A tryptophan, the largest of the side chains, sits on a β-strand of the protein ApaG from Gammaproteobacteria, two places along from an arginine. ApaG is our target, and the site around this tryptophan is built mostly of strands, with some loop and helix residues. The binder is a nanobody (VHH). All structures and binding outcomes here are computed, and none is measured experimentally.

Target sequence: MSDYQIKVDIKTEYLPRQSEPRKQQYAFAYHIAIANQGSESAQLISRHWIIIDGNQARQEVKGQGVVGEQPLITPGETFRYSSGVILETEVGTMSGTYHMLSETGTPFDAPIPTFLLAIPNAVH

Starting nanobody: QLQLVESGGGLVQAGGSMRLSCAASGSISTLVMGWHRQAPGKQRELVAAISNKFTLYDDSVKGRFTISRDNTKNTVYLQMNSLKVEDTAVYYCARLSNFTLEPSYWGQGTQVTVSS

Predicted starting complex, target first:
Amino acid sequence: MSDYQIKVDIKTEYLPRQSEPRKQQYAFAYHIAIANQGSESAQLISRHWIIIDGNQARQEVKGQGVVGEQPLITPGETFRYSSGVILETEVGTMSGTYHMLSETGTPFDAPIPTFLLAIPNAVH
Amino acid sequence: QLQLVESGGGLVQAGGSMRLSCAASGSISTLVMGWHRQAPGKQRELVAAISNKFTLYDDSVKGRFTISRDNTKNTVYLQMNSLKVEDTAVYYCARLSNFTLEPSYWGQGTQVTVSS
Repeated sequence: MSDYQIKVDIKTEYLPRQSEPRKQQYAFAYHIAIANQGSESAQLISRHWIIIDGNQARQEVKGQGVVGEQPLITPGETFRYSSGVILETEVGTMSGTYHMLSETGTPFDAPIPTFLLAIPNAVH
Repeated sequence: QLQLVESGGGLVQAGGSMRLSCAASGSISTLVMGWHRQAPGKQRELVAAISNKFTLYDDSVKGRFTISRDNTKNTVYLQMNSLKVEDTAVYYCARLSNFTLEPSYWGQGTQVTVSS
């Protein structure tokens, strides 16, 4: 049985020009790299996000694919995509899971490490 | 699945205006809807999004483009003013995921060509 080694790296960016703080609208981009460090190709089938804002309100997002794709990621390949998120607070977190399918038909989960969304100086 | 059909594209001179329409086959009143565009050789990029709570615009179009919707006609609009050559692209209407602005699905697209 092959090991499934999916590494998920995230970079975030506050989007001040897409935000309206007066309306409690704080926009962020997240830039994701999904690297297949295992020995089998794996297809990303669906995602499950957990979003917690600065008021501890919890939201969940589930959906097929990412950005309209269900990429097949071969060993040594990295799939990259970017998307955005709107919070009602200046800080929050995201975490979750990509639901994957190996090329031999075995489903498995790739965890998304928790990452911070914050405007500049929000934690200062 | 919601069917999305874009219309209203075409050729326009720089500085001109154009309105795109996106007819949906069902209710959009509780959805996050958006417009993306894809210029030749580039990836699709979000242009604008609209929901019950917010509107959002890419920085390159803010002040020139306006997204709106008519829930009684299940239609989303993109009013594009002060068009520039760099606005030339295929424009796609999309249903976006709540919060994350990721497109769940989109229409066939409509070409907008801005000539100098």

Residues are numbered sequentially along each chain, without an antibody numbering scheme. Each mutant is made from the running best and compared with it. At first that is the starting nanobody, which the prediction cannot place on the target with confidence.

We begin with N98→V, in the binder's CDR3 loop. Binding-wise, this mutant is predicted to be impaired. A small polar amide gives way to a branched hydrophobic side chain, but neither version has a reliable position on the target, so no contact explains the loss.

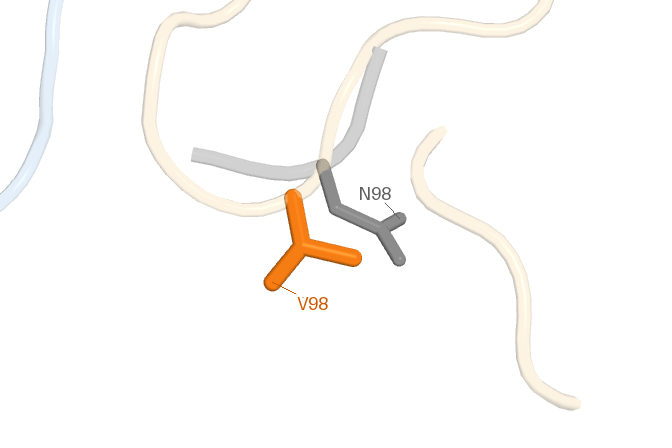
Close-up of N98→V, with the old side chain gray and the new one orange; target residues are blue in close-ups, but none is near enough to be drawn here. Throughout, dashed lines are the polar contacts of just the one model drawn; the description keeps to bonds found in a majority of the models.

N98→Y puts an aromatic ring at the same position. According to the prediction, it binds the target worse than the running best. The placement remains uncertain, so we cannot say what the ring meets, and N98 stays.

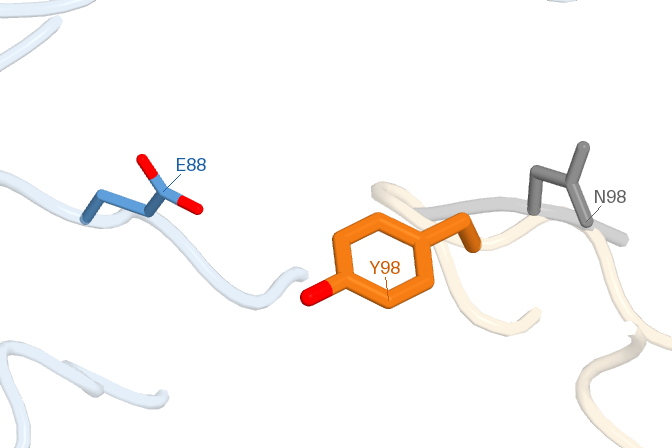
Close-up of N98→Y with target residue E88.

The binder bearing L101→D, also in CDR3, is predicted to underperform the running best. Aspartate is shorter than leucine and charged, which makes it costly to bury. That may matter here, though there is no dependable complex in which to check it.

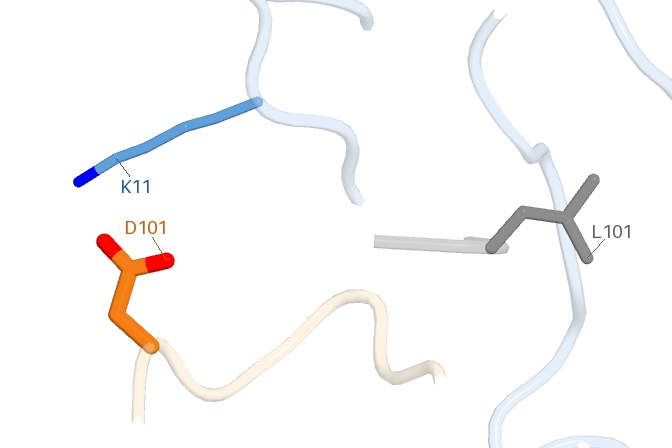
L101→D with target residue K11, the old binder laid onto the new pose.

Introduced into the running best, T100→Y produces a loss in predicted binding. This CDR3 position goes from a compact side chain to a bulky one. Lack of room is a possible reason, but the binder's position is unsettled both before and after.

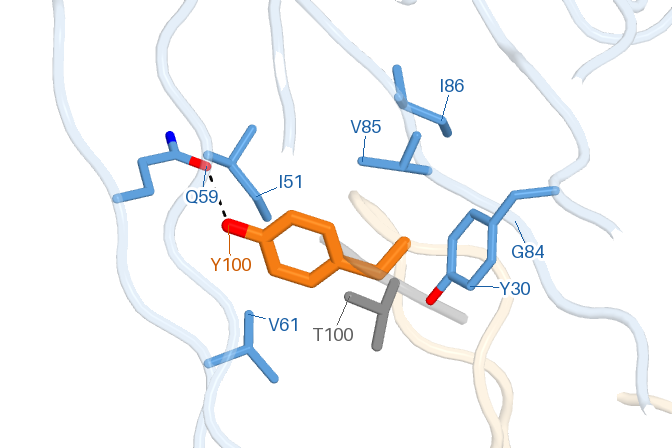
T100→Y among target residues Y30, I51, Q59, V61, G84, V85 and I86.

Mutant N98→W is predicted to lower affinity. Once more there are no trustworthy contacts to read. Valine, tyrosine and tryptophan all fall behind asparagine, which suggests that the loop prefers a small polar residue here, perhaps for the sake of its own shape.

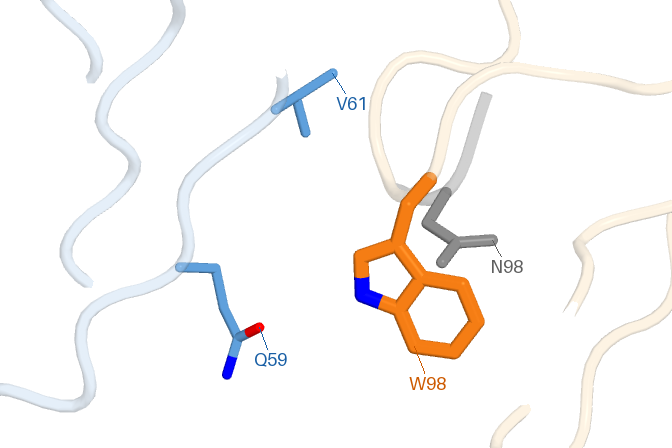
Close-up of N98→W with target residues Q59 and V61.

F54→Y adds a hydroxyl to a ring in CDR2. Predicted binding is improved, and this mutant becomes the running best. The nanobody now takes up a definite position, with its Y54 resting against target Q25 and I86.

Tyrosine plausibly suits this mixed surface, offering a ring to the isoleucine and a polar tip to the surroundings of the glutamine. No hydrogen bond from the new hydroxyl to the target is seen, however, so the reason for the gain remains an inference.

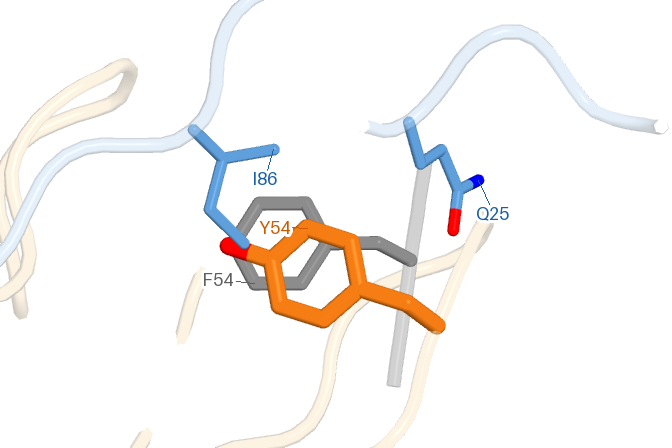
Close-up of F54→Y with target residues Q25 and I86.

Next comes P103→A in CDR3. According to the prediction, it binds better than the running best, and it is carried forward with Y54. Proline and alanine both make a backbone hydrogen bond to target R47, so the contacts do not explain the gain. Proline restricts the backbone, and alanine may let the loop settle more comfortably around the same bond.

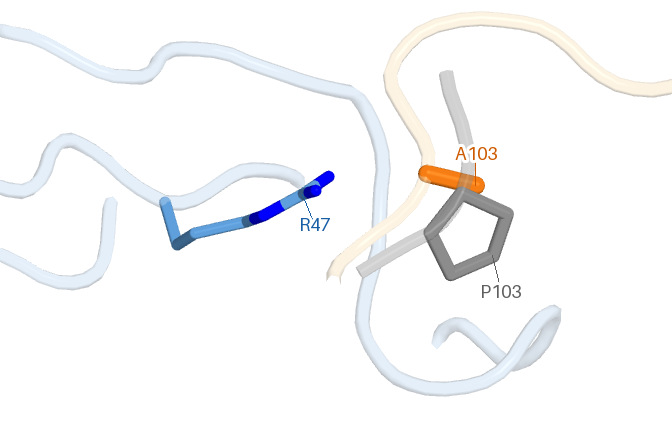
Close-up of P103→A with target residue R47.

The binder bearing F99→G is expected to perform about like the running best. In CDR3, F99 lies against target I51 and Q59, and its backbone hydrogen-bonds to the backbone of target I86. Glycine loses that bond and only grazes target I51, Q59, V85 and I86.

Removing a whole ring at so little cost suggests that a visible contact need not be an important one. With no clear gain, F99 is retained.

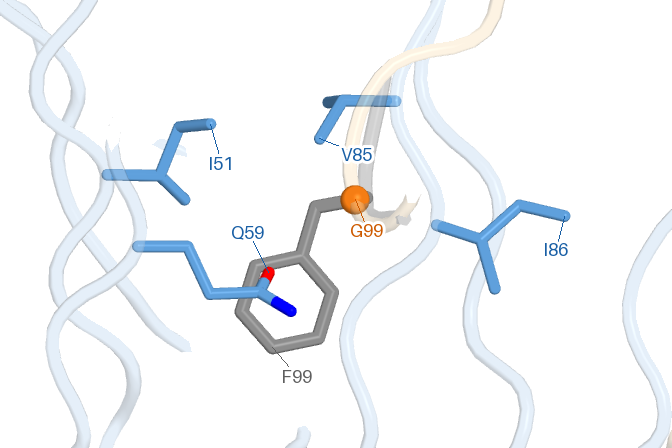
F99→G with target residues I51, Q59, V85 and I86.

Introducing T100→F produces a loss in computed binding. The threonine sits lightly against target Y30, I51, V61, G84, V85 and M94, a largely hydrophobic patch. Phenylalanine presses against target W49, I51, V61, V85 and M94, and elsewhere binder L56 gains contact with target I86.

The fuller packing does not account for the result. Since tyrosine also loses here, a reasonable inference is that an aromatic ring fits only at some cost to the surrounding loop.

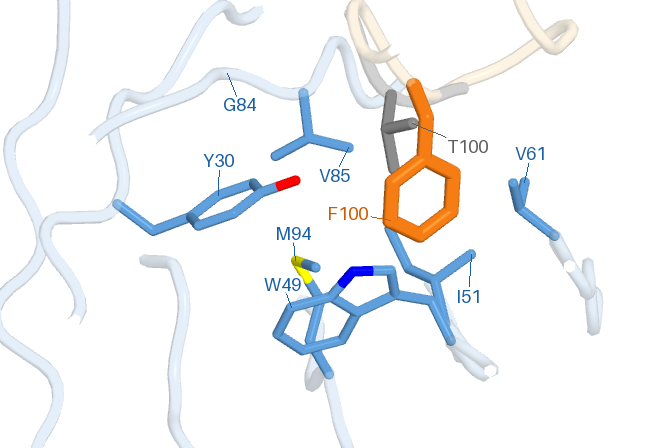
T100→F among target residues Y30, W49, I51, V61, G84, V85 and M94.

The double mutant K53→D/L101→T is predicted to lower affinity sharply. In the running best, K53 of CDR2 forms a salt bridge with target E88 and a backbone hydrogen bond to target Q25. Binder L101 lies over target G84, and their backbones are hydrogen-bonded. The mutant can no longer be placed reliably.

Aspartate would bring a negative charge toward the target's glutamate, while threonine offers less hydrophobic surface than leucine. Either could do harm, and this mutant cannot separate them.

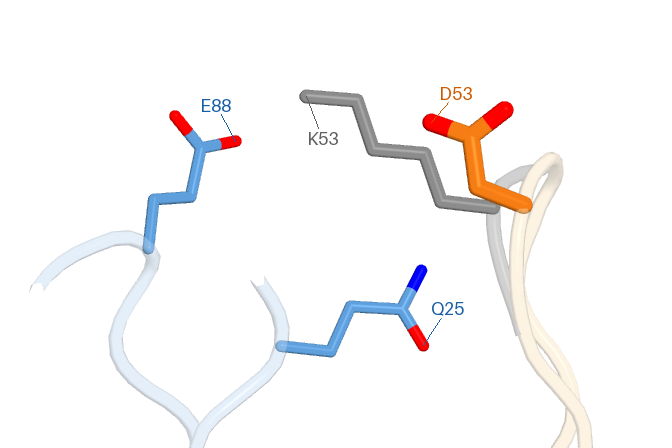
K53→D with target residues Q25 and E88, the mutant laid onto the earlier design's pose.

S97→I/E102→Y changes two CDR3 positions. Binding-wise, the mutant is predicted to be severely impaired. Binder S97 had rested on target V61, while binder E102 had formed a salt bridge with target R47, hydrogen-bonded to Y30 and W49, and fitted against those residues and S83. After the mutations, no dependable complex emerges.

A carboxylate suits this spot, since it can both pair with arginine and accept hydrogen bonds from tyrosine and tryptophan. Its loss is a likely cause, but the bulkier residue at 97 may contribute too.

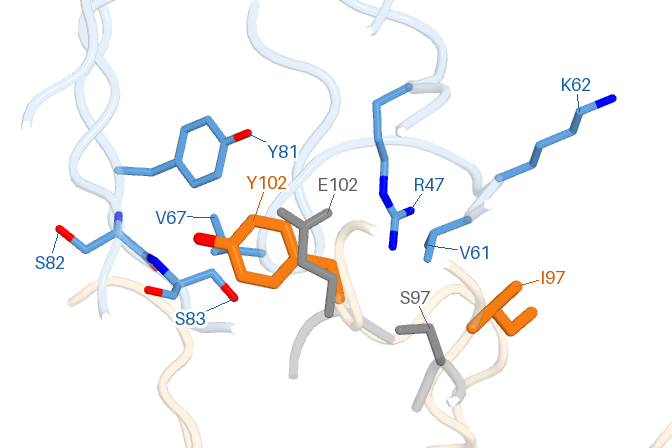
S97→I/E102→Y with target residues including R47, V61, Y81 and S83, the mutant laid onto the earlier design's pose.

Now take K53→Y alone. According to the prediction, it binds far worse than the running best. The salt bridge to target E88 and the backbone hydrogen bond to target Q25 both disappear, leaving the tyrosine just brushing Q25. Both mutants that replace this lysine fare badly, consistent with a need for positive charge opposite E88.

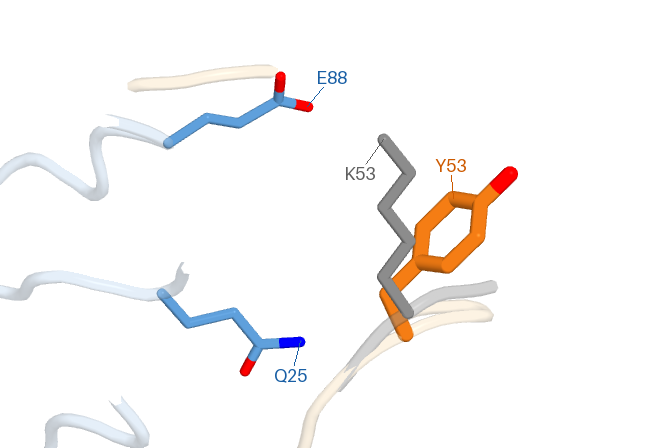
Close-up of K53→Y with target residues Q25 and E88.

The binder bearing S104→L, near the end of CDR3, is predicted to underperform the running best. Serine has no lasting contact with the target, and leucine makes only glancing contact with target V61 and K62. Presumably the added hydrophobic surface finds too little to bury itself against.

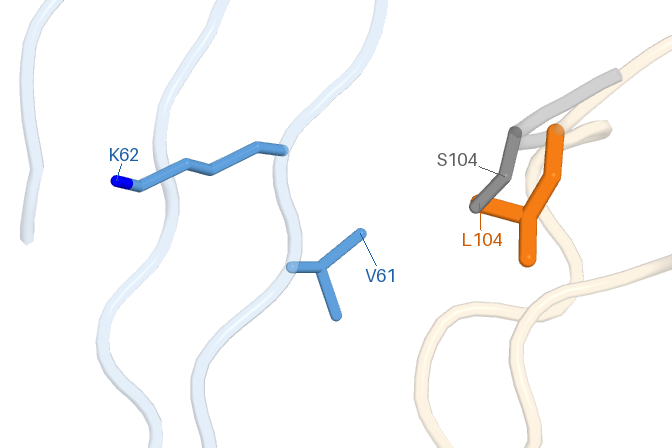
Close-up of S104→L with target residues V61 and K62.

Introduced into the running best, T100→I produces essentially no net change in predicted binding. Where threonine only skims the hydrophobic patch, isoleucine nestles against target W49, I51, V61 and M94. It branches at the β-carbon as threonine does, and seems compact enough to fit. The closer contact brings no clear benefit, so T100 stays.

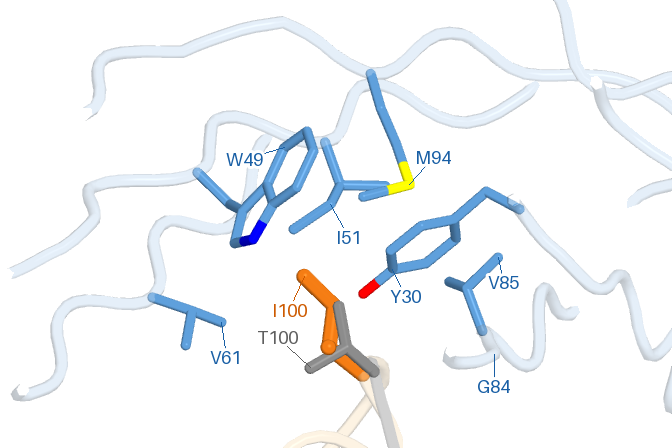
T100→I among target residues Y30, W49, I51, V61, G84, V85 and M94.

Mutant L56→F/S104→D is predicted to enhance affinity greatly, and both mutations join Y54 and A103 in the running best. In CDR2, L56 had leaned on target Q18, whereas F56 reaches both Q18 and I86. In CDR3, D104 forms a salt bridge with target R47, where serine had no steady partner. A hydrogen bond from binder D59 to target Q18 is lost.

The larger ring may cover the target's isoleucine better, and the aspartate joins binder E102 in pairing with the arginine, something leucine at 104 could not do. Neither mutation is tested alone, so the credit belongs to the pair.

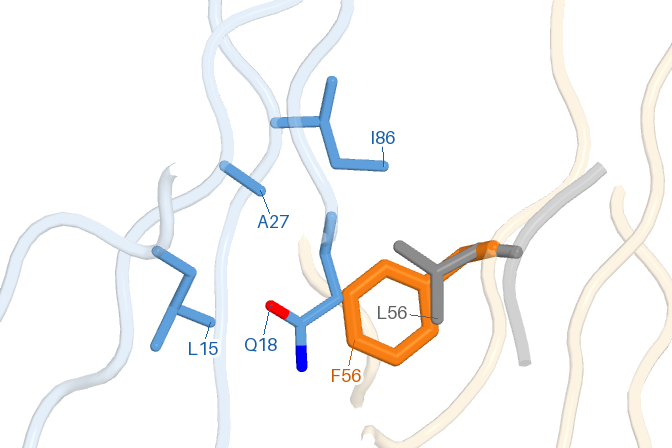
L56→F with target residues L15, Q18, A27 and I86.

With T100→Q, predicted binding is heavily impaired. Glutamine replaces the light contacts of threonine with a hydrogen bond to target Y30 and packing against target W49 and V61. These look favorable and do not explain the loss. The side chain may be too long for the space, so that accommodating its amide strains the loop.

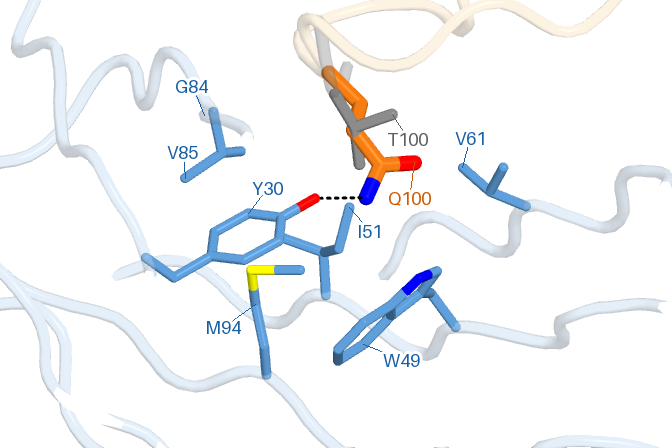
T100→Q among target residues Y30, W49, I51, V61, G84, V85 and M94.

L101→A trims the neighboring side chain to a methyl group. According to the prediction, this mutant binds far worse than the running best. The leucine covers target G84 and I86 while pairing its backbone with that of G84, and with alanine the binder loses its well-defined placement.

Glycine has no side chain, so it leaves an open spot on the target's strand that leucine can cover. Alanine could in principle make the same backbone bond, which suggests that the leucine side chain holds this segment in place. The losses with aspartate, and with threonine in the double mutant, agree with that reading.

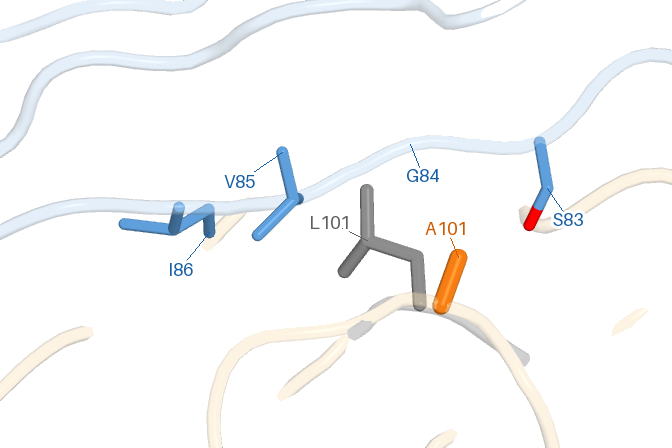
L101→A with target residues S83, G84, V85 and I86.

The binder bearing Y54→S is expected to underperform the running best by a wide margin. Serine gains a hydrogen bond to target Q25 but gives up the ring's contact with target I86, and binder K53 loses its backbone hydrogen bond to Q25. Phenylalanine has the ring, serine has the hydroxyl, and each ranks below tyrosine, so the position appears to benefit from having both.

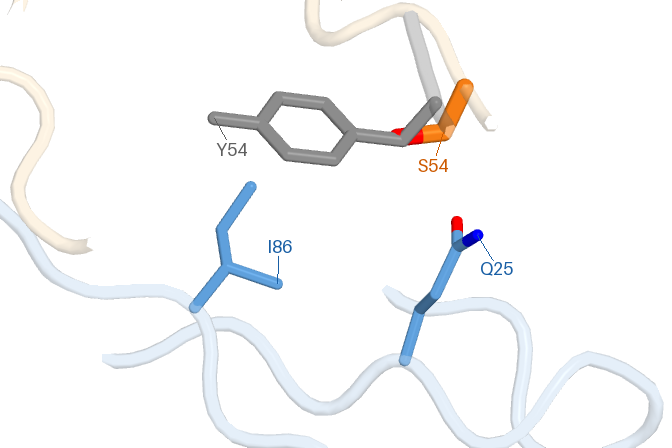
Close-up of Y54→S with target residues Q25 and I86.

Mutant T100→N is predicted to roughly preserve affinity, and the running best keeps its threonine. In place of that residue's faint contacts, asparagine hydrogen-bonds to target Y30 and sits against target I51, V61 and V85. Binder E102 gains packing against target W49, while binder F99 loses its backbone bond to target I86.

These changes may offset one another. Asparagine carries the same amide as glutamine on a chain shorter by one methylene, so their different outcomes point to reach, more than polarity, as the limit at this position.

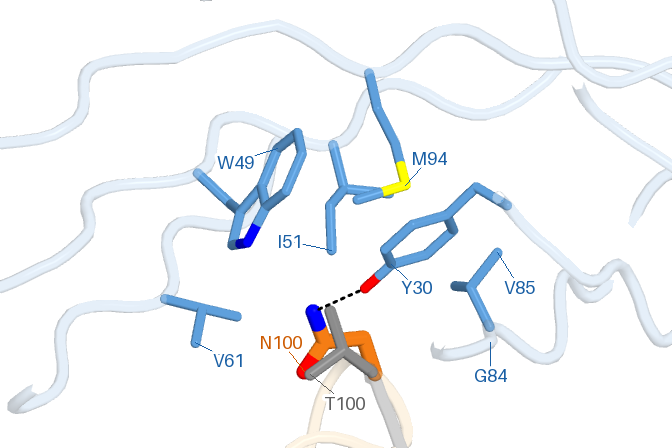
T100→N among target residues Y30, W49, I51, V61, G84, V85 and M94.

The best design of the series is F54→Y/L56→F/P103→A/S104→D. It is predicted to bind far better than the starting nanobody, and its interface is modelled with confidence.

Final sequence: QLQLVESGGGLVQAGGSMRLSCAASGSISTLVMGWHRQAPGKQRELVAAISNKYTFYDDSVKGRFTISRDNTKNTVYLQMNSLKVEDTAVYYCARLSNFTLEADYWGQGTQVTVSS

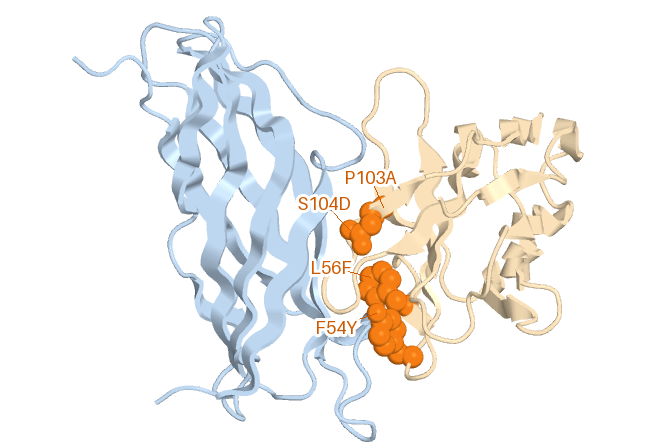
The whole final complex, with the target pale blue, the binder pale orange and the side chains that differ from the start as orange spheres.

What, then, does ApaG want from a binder? In CDR3, the predictions favor backbone pairing with the target strand at G84, supported by a leucine at binder position 101. They also favor acidic side chains facing target R47: binder E102, which also hydrogen-bonds to target Y30 and W49, and binder D104. The evidence for each acid comes from its contacts and a double mutant. Between them, alanine is preferred to proline at 103.

In CDR2, the predictions favor lysine at 53 opposite target E88, and aromatic rings against target I86, with tyrosine at 54 and, as tested alongside D104, phenylalanine at 56. The framework adds contacts whose worth no mutant tests. Binder D59 and K62 engage target R17, binder Q43 bonds to the backbone of target R80, and binder W106 rests on target V67 and G68.

Binder position 99 tolerates the loss of its ring, and position 100 does about equally well with threonine, isoleucine or asparagine. The predictions argue against aromatic rings or glutamine at 100, hydrophobic replacements at 98 or 104, smaller side chains at 54 or 101, and giving up the positive charge at 53.